# Reading the interface of a minibinder against 3-ketoacyl-ACP reductase

A lone tryptophan stands out in this site, where a β-strand runs between helices rich in nonpolar side chains. The target is bacterial 3-ketoacyl-ACP reductase, an enzyme of fatty acid synthesis. All structures and outcomes here are computed predictions, plausible but untested by experiment.

Target sequence: MNINLKGPYFLSQALANWMIEQKKQGAAGPYRIVNTGSMSADTSSPARGEYCVSKAGVGMMTMLYADRLAEHGIGVFEIRPGIIKTDMTKVVTAKYDKLIADGLTPIKRWGMPEDIGLAVGAIAEGRLDFCTGQVLNVDGGFHLRRL

Starting minibinder, 69 residues: GRFVAVITFDRPPGELPASLRGEDADDAGDDDVVVTEVPDGVHVTLRADTPREMARRATRAMERYRRAR

Backbone model:
């Protein structure tokens, strides 16, 4: 527990200090930080409780560093990927194909790594700078509470 | 201008393979993708001149480092 909570926080602190120093030295380009989160940050999974607490910590870290780094013009964001199709998900592809077709996600398709890449691109381009500290669920609506 | 983003991936218990430190940074040949292994995760620094290039590089980072569970 302590390593997961302290680890991400310490790593972001070192990264933030490095970015501030680069800007003081006149380095080109705006800098943005994108933390990779999970739906486990706000969804209970009792068998993975330590993981859920770790992912909730990423959310708080994102907010704290977005607040701290705003005066330096550095945006800080969290992306929470949904069900993303990769080569490593082949063993579960048929299961999720059916669940998605049956309405598990509002947008009835797998997410792809490209869906995440486009979100990072928009962040890096500065189009979301006034949204600093936000959490982007890139998940086809999977996170939504639906009746 | 030139865009810079740093994507952070942490290592939660029980999900990260031990091989993250040994992965090659195939895009490192362009000097626009820099992978920094840290004790509890990976920071991937991406630089690009266009939004399309950034999206492509971020896509590859997500494929490679998120899959390292």
């Amino acid at each position: 527990m302590n390593i997961n909570l302290k680890g991400p926080y310490f790593l972001s602190q070192a990264l933030a200090n490095w970015m501030i120093e680069q800007k003081k030295q006149g380095a080109a380009g705006p800098y943005r930080i994108v933390n990779t989160g999970s739906m486990s940050a706000d969804t209970s999974s009792p068998a993975r409780g330590e993981y859920c607490v770790s992912k909730a910590g990423v959310g708080m870290m994102t907010m704290l560093y977005a607040d701290r780094l705003a005066e330096h013009g550095i945006g800080v964001f969290e992306i929470r990927p949904g069900i993303i199709k990769t080569d490593m998900t082949k063993v579960v592809t048929a299961k999720y194909d059916k669940l998605i077709a049956d309405g598990l996600t509002p947008i009835k398709r797998w997410g792809m790594p490209e869906d995440i890449g486009l979100a990072v691109g928009a962040i890096a381009e500065g189009r979301l700078d006034f949204c600093t500290g936000q959490v982007l669920n890139v998940d086809g609506g999977f996170h939504l509470r639906r009746l | 201008g030139r865009f810079v983003a740093v994507i952070t991936f942490d290592r939660p218990p029980g999900e990260l393979p031990a091989s993250l430190r040994g992965e090659d940074a195939d895009d490192a040949g362009d000097d626009d993708v820099v992978v920094t292994e840290v004790p509890d995760g990976v920071h991937v620094t991406l630089r690009a001149d266009t939004p399309r290039e950034m999206a492509r590089r971020a896509t590859r980072a997500m494929e490679r480092y998120r899959r390292a569970r």

The binder's first strand pairs with the target strand from Arg32 to Thr36, while its helix lies along target residues Pro113 to Glu125. Each step changes the template, meaning the best design so far, and only an improvement replaces it.

## Step 1: T8S

If I introduce T8S, does binding go down?

Prediction: Yes, it drops. Binder Thr8, in the first strand, hydrogen-bonds to target Val34, Asn35 and Thr36. With serine, the binder cannot be placed reliably. Serine keeps the hydroxyl but favors strands less, which may matter in this particular template.

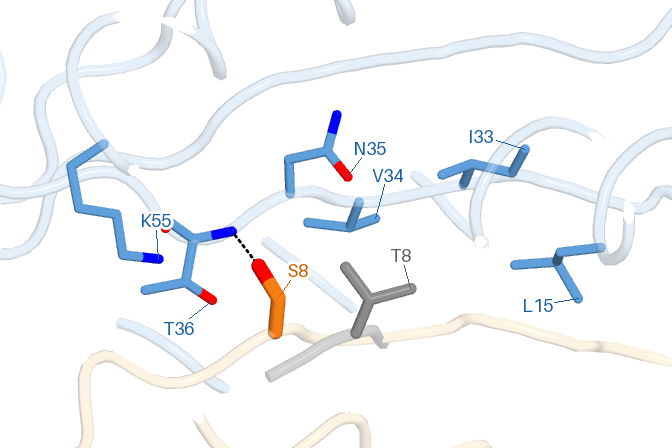
T8S, with the old side chain gray, the new one orange, and target residues including Val34, Asn35 and Thr36 blue. Each close-up shows one of several predicted models, with close polar atoms joined by dashes; the description keeps to bonds found in a majority of the models.

## Step 2: H43E/T59D

Does H43E/T59D disrupt the binder's association with the target?

Prediction: Yes, association is severely disrupted. In the template, third-strand His43 rests against target Leu15, and helical Thr59 meets target Pro113 and Glu114. The variant has no dependable placement. Acids beside a leucine and a glutamate are both plausible liabilities, but their effects cannot be separated.

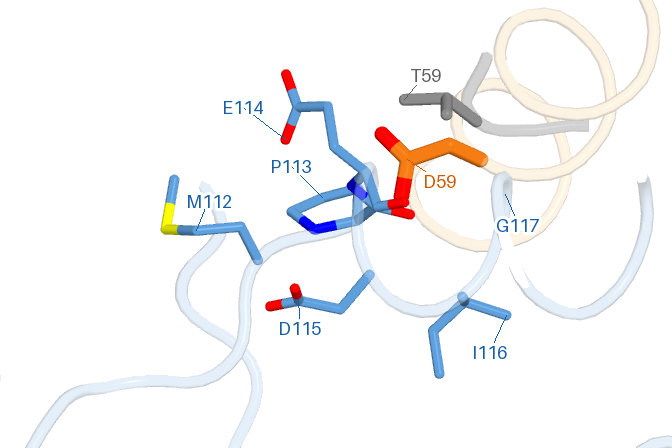
T59D, overlaid on the template's pose, near target Pro113 and Glu114.

## Step 3: P13S/P51D

Would P13S/P51D be a step backward for this binder?

Prediction: Yes, binding worsens. Binder Pro13, in a loop, has no lasting target contact, while Pro51 in the helix touches target Glu125. The variant's position is uncertain, so repulsion between the new aspartate and that glutamate is only an inference.

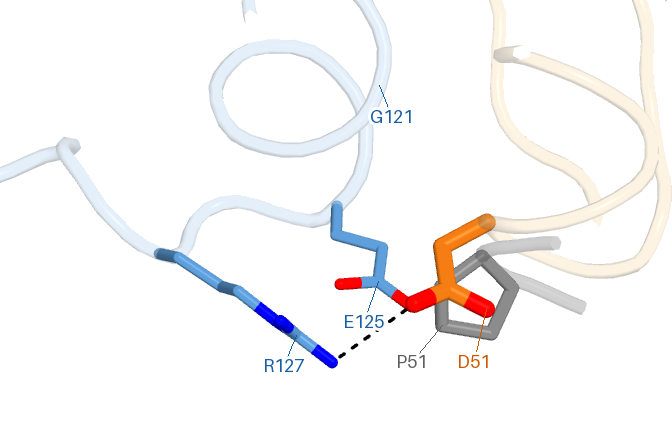
P51D with target Gly121, Glu125 and Arg127.

## Step 4: R11W

Can R11W be regarded as beneficial for engagement of the target?

Prediction: Yes, it is beneficial. Neither arginine nor tryptophan at this loop position touches the target consistently, so direct contact does not explain the gain. Elsewhere, binder Asp40 now reaches target Pro8, and binder Ala68 reaches target Met88. R11W enters the template.

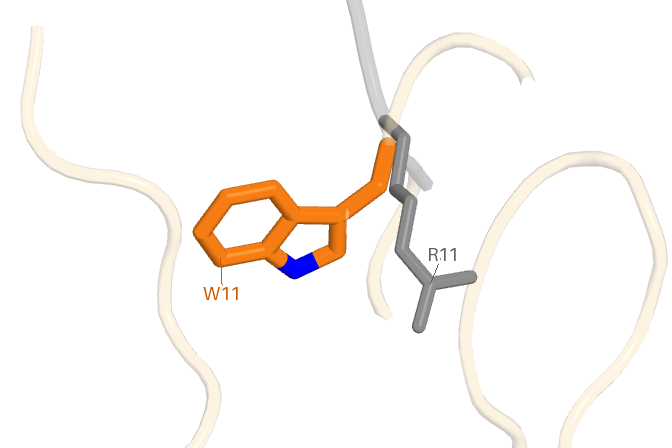
R11W, with no target residue close enough to be drawn.

## Step 5: F3Y/D40I

True or false: the F3Y/D40I variant would outperform the template in binding the target.

Prediction: False, the two would roughly tie. Tyrosine in the first strand meets target Ala124 and Glu125, just as phenylalanine does. Isoleucine in the loop keeps aspartate's contacts with target Pro8 and Leu11, with no evident reward for being nonpolar.

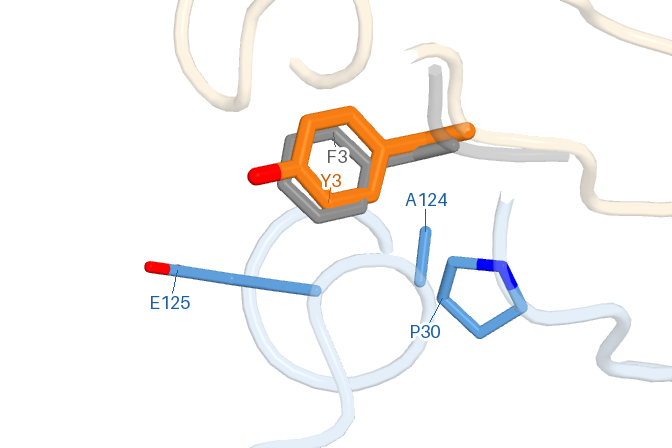
F3Y beside target Pro30, Ala124 and Glu125.

## Step 6: V4L/A55K

So if I introduce V4L/A55K, does binding go down?

Prediction: Yes, it drops. Binder Leu4 still touches target Tyr31 but lacks valine's backbone hydrogen bonds to target Pro30 and Arg32. In the binder helix, Lys55 adds target Glu114 and Gly117 to alanine's contact with Leu118, while binder Met54 loses target Gly121. The frayed strand pairing may outweigh the added contacts.

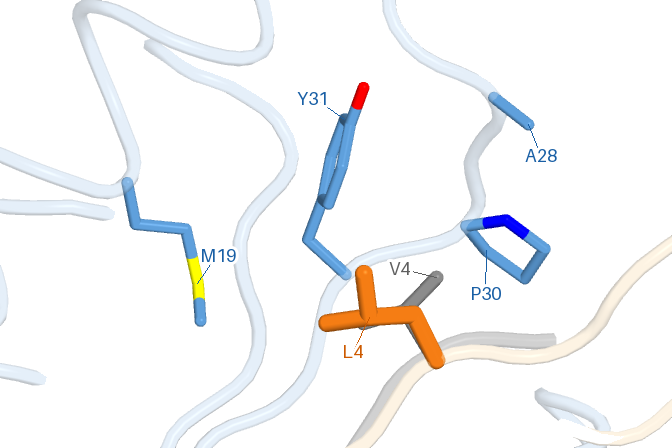
V4L among target Met19, Ala28, Pro30 and Tyr31.

## Step 7: A5W/V38Q

Does A5W/V38Q disrupt association with the target?

Prediction: Yes, severely. Binder Ala5, in the first strand, only grazes target Arg32, Val120 and Ala124, and second-strand Val38 leans on target Leu11. No credible arrangement emerges for the variant. Tryptophan may overfill the space, glutamine may spoil a nonpolar contact, or both.

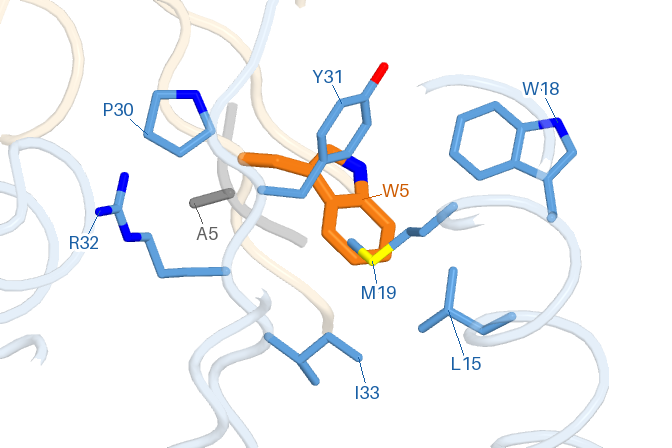
A5W, overlaid on the template's pose, with target Trp18, Tyr31 and Arg32.

## Step 8: A5Y/A55W

Would A5Y/A55W set this binder back?

Prediction: Yes, binding worsens sharply. Large rings replace binder Ala5, near target Val120 and Ala124, and binder Ala55, against target Leu118. The resulting complex is too uncertain to read, but crowding against the target helix is a reasonable guess.

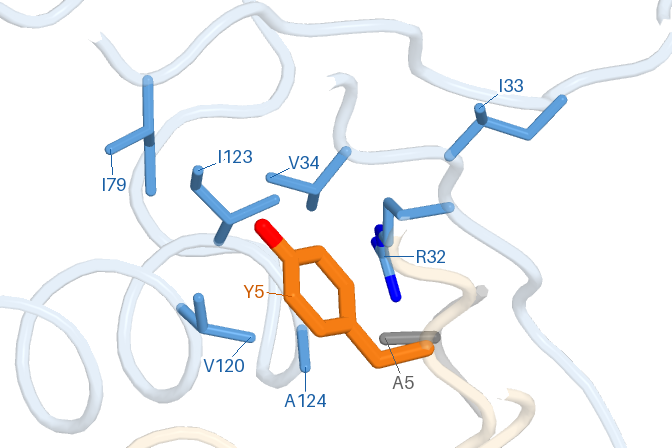
A5Y, overlaid on the template's pose, near target Val34, Val120 and Ala124.

## Step 9: F9T/M54T

Can F9T/M54T be considered helpful for engaging the target?

Prediction: No, it is highly detrimental. In the template, first-strand Phe9 covers target Thr36, and helical Met54 lies over target Gly121 and Ala124. The variant finds no convincing fit. Short, polar threonines probably cannot replace that nonpolar surface, though neither change is tested alone.

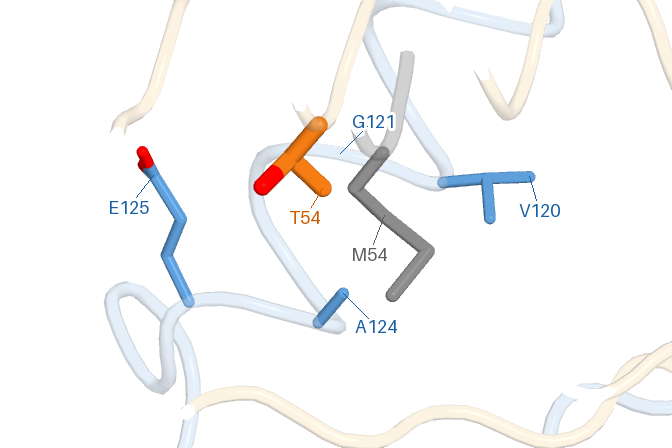
M54T facing target Val120, Gly121 and Ala124.

## Step 10: E63D

True or false: the E63D variant would bind better than the template.

Prediction: False, they would be about level. Glu63 in the binder helix touches target Pro113 and sits near the like charge of target Glu114. The shorter aspartate keeps the former contact and avoids the latter, but binder Asp40 loses target Pro8. These small effects may cancel.

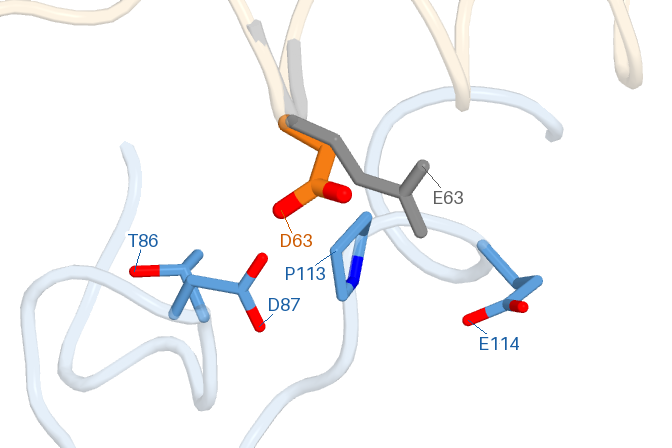
E63D near target Pro113 and Glu114.

## Step 11: I7M/D10P

If I introduce I7M/D10P, does binding go down?

Prediction: No, it goes up. Both changes lie in the first strand. Methionine keeps isoleucine's contact with target Val120, while proline gives up aspartate's salt bridge to target Lys55 and merely brushes Leu11 and Thr36. Binder His43 gains a hydrogen bond to the backbone of target Leu11, binder Pro39 loses that leucine, and binder Met62 reaches target Pro81. The salt bridge appears dispensable, although the credit cannot be divided. Both changes join the template.

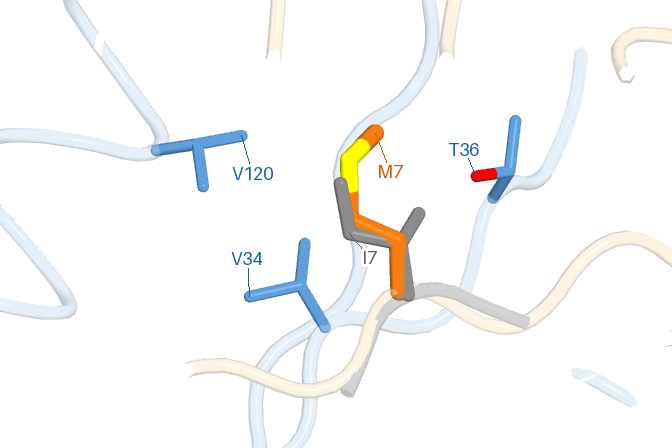
I7M with target Val34, Thr36 and Val120.

## Step 12: F3L/R47H

Does F3L/R47H disrupt the binder's association with the target?

Prediction: No, association is essentially unaffected. Binder Leu3 retains the contacts with target Ala124 and Glu125, suggesting that a ring is optional here. Third-strand Arg47 only skims target Trp18 and Tyr31, so little seems lost when histidine makes no steady contact.

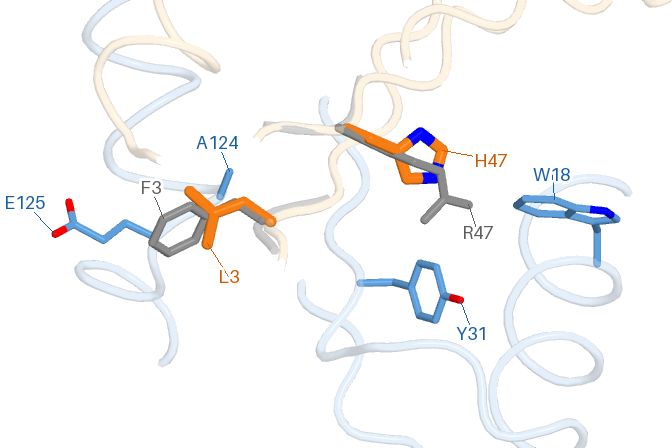
F3L/R47H with target Trp18, Tyr31, Ala124 and Glu125.

## Step 13: A5V/P51A

Would A5V/P51A be a step backward?

Prediction: No, a step forward. Where alanine hardly reaches the target, binder Val5 nestles against target Val34, Val120 and Ala124. Binder Ala51 keeps target Glu125 and adds Gly121. Binder Met54 gains target Val120, although binder His43 loses its hydrogen bond to target Leu11. Valine plausibly fills a small nonpolar hollow, but the helix change may also contribute. Both are carried forward.

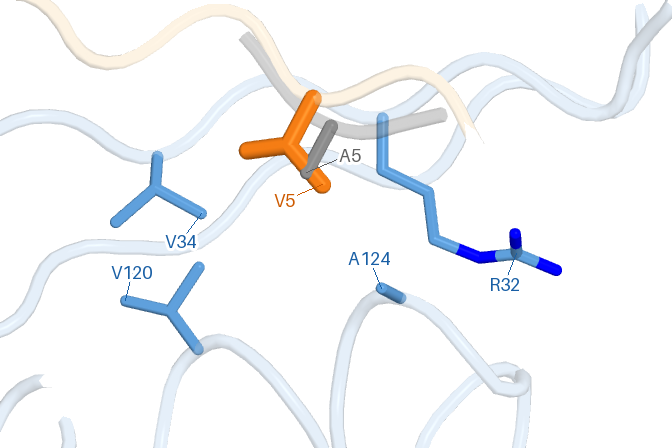
A5V among target Arg32, Val34, Val120 and Ala124.

## Step 14: R67K

Can R67K be regarded as beneficial for engagement?

Prediction: No, it is inconsequential. In the binder's tail, either side chain touches target Tyr51 and holds a positive charge near target Arg48. Exchanging one base for another presumably preserves both the contact and the repulsion.

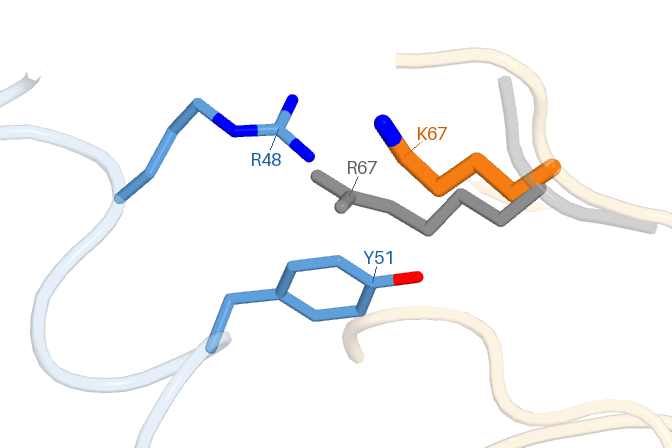
R67K beside target Arg48 and Tyr51.

## Step 15: P10W/H43L

True or false: the P10W/H43L variant would outperform the template.

Prediction: False, the two would about tie. Binder Pro10 makes only glancing contacts, whereas tryptophan lies against target Pro8 and Leu11 and forms a backbone hydrogen bond with target Lys55. Binder Leu43 keeps target Leu11 but loses histidine's contact with Leu15, and binder Arg66 gains a hydrogen bond to the backbone of target Gly82. Added contacts need not mean stronger predicted binding.

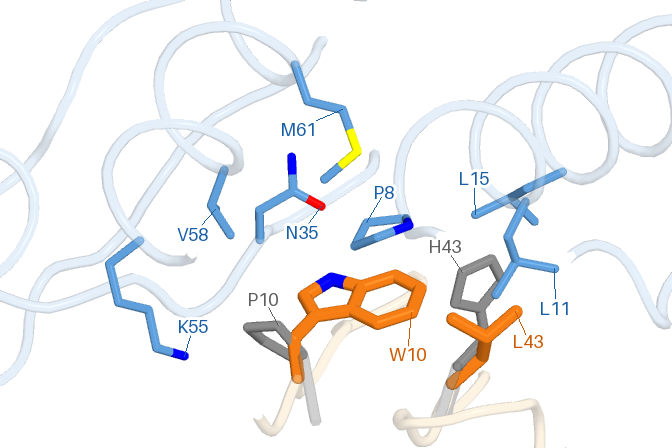
P10W/H43L with target Pro8, Leu11, Leu15 and Lys55.

## Step 16: T8S

So if I introduce T8S into the present template, does binding go down?

Prediction: No, it holds steady. Binder Ser8 preserves threonine's hydrogen bonds to target Val34, Asn35 and Thr36, and also touches target Phe10. Why the difference from step 1? Perhaps the changes adopted since then support the strand well enough to tolerate serine. The template keeps threonine.

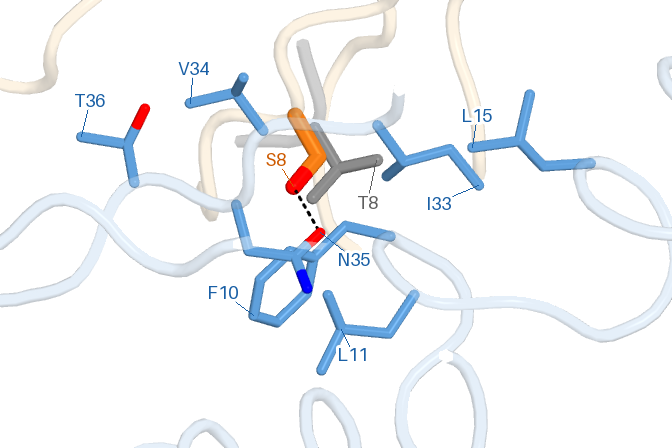
T8S near target Phe10, Val34, Asn35 and Thr36.

## Step 17: R66A

Does R66A disrupt association with the target?

Prediction: No, association is promoted. Just past the binder helix, Arg66 touches target Pro81, whereas alanine meets target Met39. Binder Met62 gains target Met39 and Ile84, and binder Trp11 now reaches target Met88. Removing a long, charged side chain seems to let these nonpolar surfaces close together. R66A enters the template.

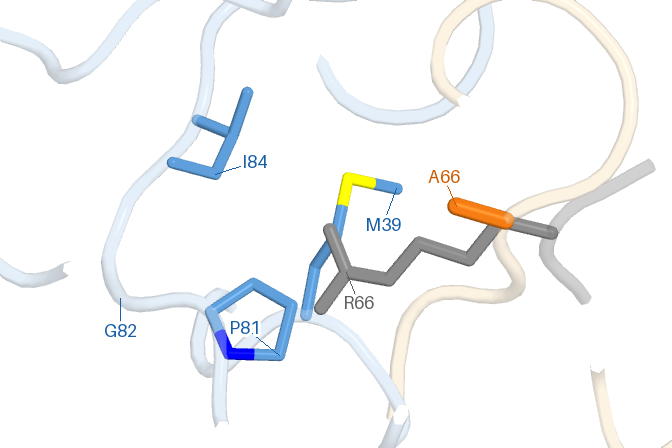
R66A with target Met39, Pro81, Gly82 and Ile84.

## Step 18: V5Y/P12A

Would V5Y/P12A move this binder backward?

Prediction: Yes, binding worsens greatly. Binder Tyr5 trades target Val120 for Ile123 and hydrogen-bonds to the backbone of target Ala124, while loop residue Ala12 loses proline's contact with target Tyr51. The binder shifts. Despite new contacts, including one with target Trp18, binder Val4 loses its backbone bonds to target Pro30 and Arg32, and binder Phe3 leaves target Glu125. A ring at position 5 may pry the strands apart, which would fit steps 7 and 8, though a second change is present each time.

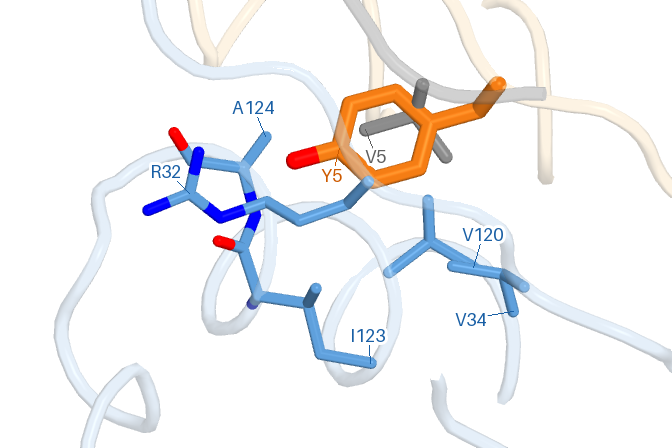
V5Y among target Val34, Val120, Ile123 and Ala124.

## Step 19: A58L/R67D

Can A58L/R67D be regarded as beneficial for engaging the target?

Prediction: No, it is strongly detrimental. In the template, helical Ala58 sits against target Val120, and Arg67 pairs its backbone with that of target Met39. The variant has no trustworthy placement. Aspartate might be expected to suit nearby target Arg48, so crowding by leucine is a likely suspect, but an unproven one.

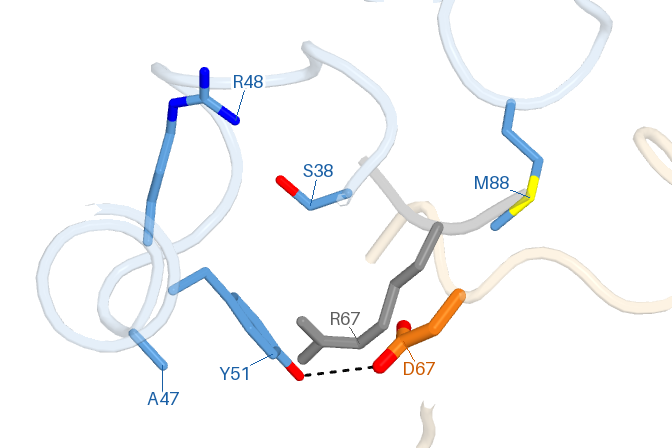
R67D, overlaid on the template's pose, near target Arg48, Tyr51 and Met88.

## What this target wants

The best design comes from step 17 and carries A5V/I7M/D10P/R11W/P51A/R66A. It is predicted to bind far better than the start, with a confidently modelled interface.

Final sequence: GRFVVVMTFPWPPGELPASLRGEDADDAGDDDVVVTEVPDGVHVTLRADTAREMARRATRAMERYARAR

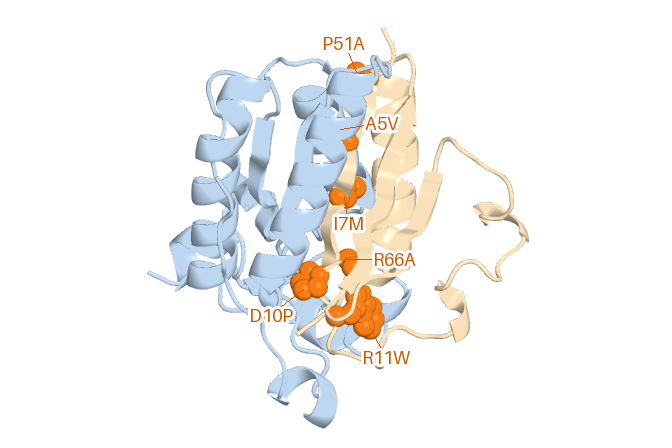
The final complex, with the target pale blue, the binder pale orange, and side chains that differ from the start as orange spheres.

The predictions favor an intact strand pairing, with binder Val4, Val6 and Thr8 hydrogen-bonded along the target backbone from Pro30 to Thr36. The binder's tail adds backbone bonds from Arg67 and Arg69 to the target loop spanning Met39 to Thr43.

Around that frame, they favor nonpolar side chains of matched size. Binder Val5, Met7, Met54 and Ala58 surround target Val120, binder Phe9 covers target Thr36, and binder Val38 meets target Leu11. Alanine suits binder positions 51, 55 and 66, the last apparently helping binder Met62 reach target Met39 and Ile84. Binder positions 3, 10 and 40 are more permissive.

The predictions argue against rings at binder position 5, bulk at 55 or 58, acids facing target Glu114 or Glu125, and polar replacements at binder positions 9, 38 or 54. Each of these warnings rests on paired changes, so each remains an inference.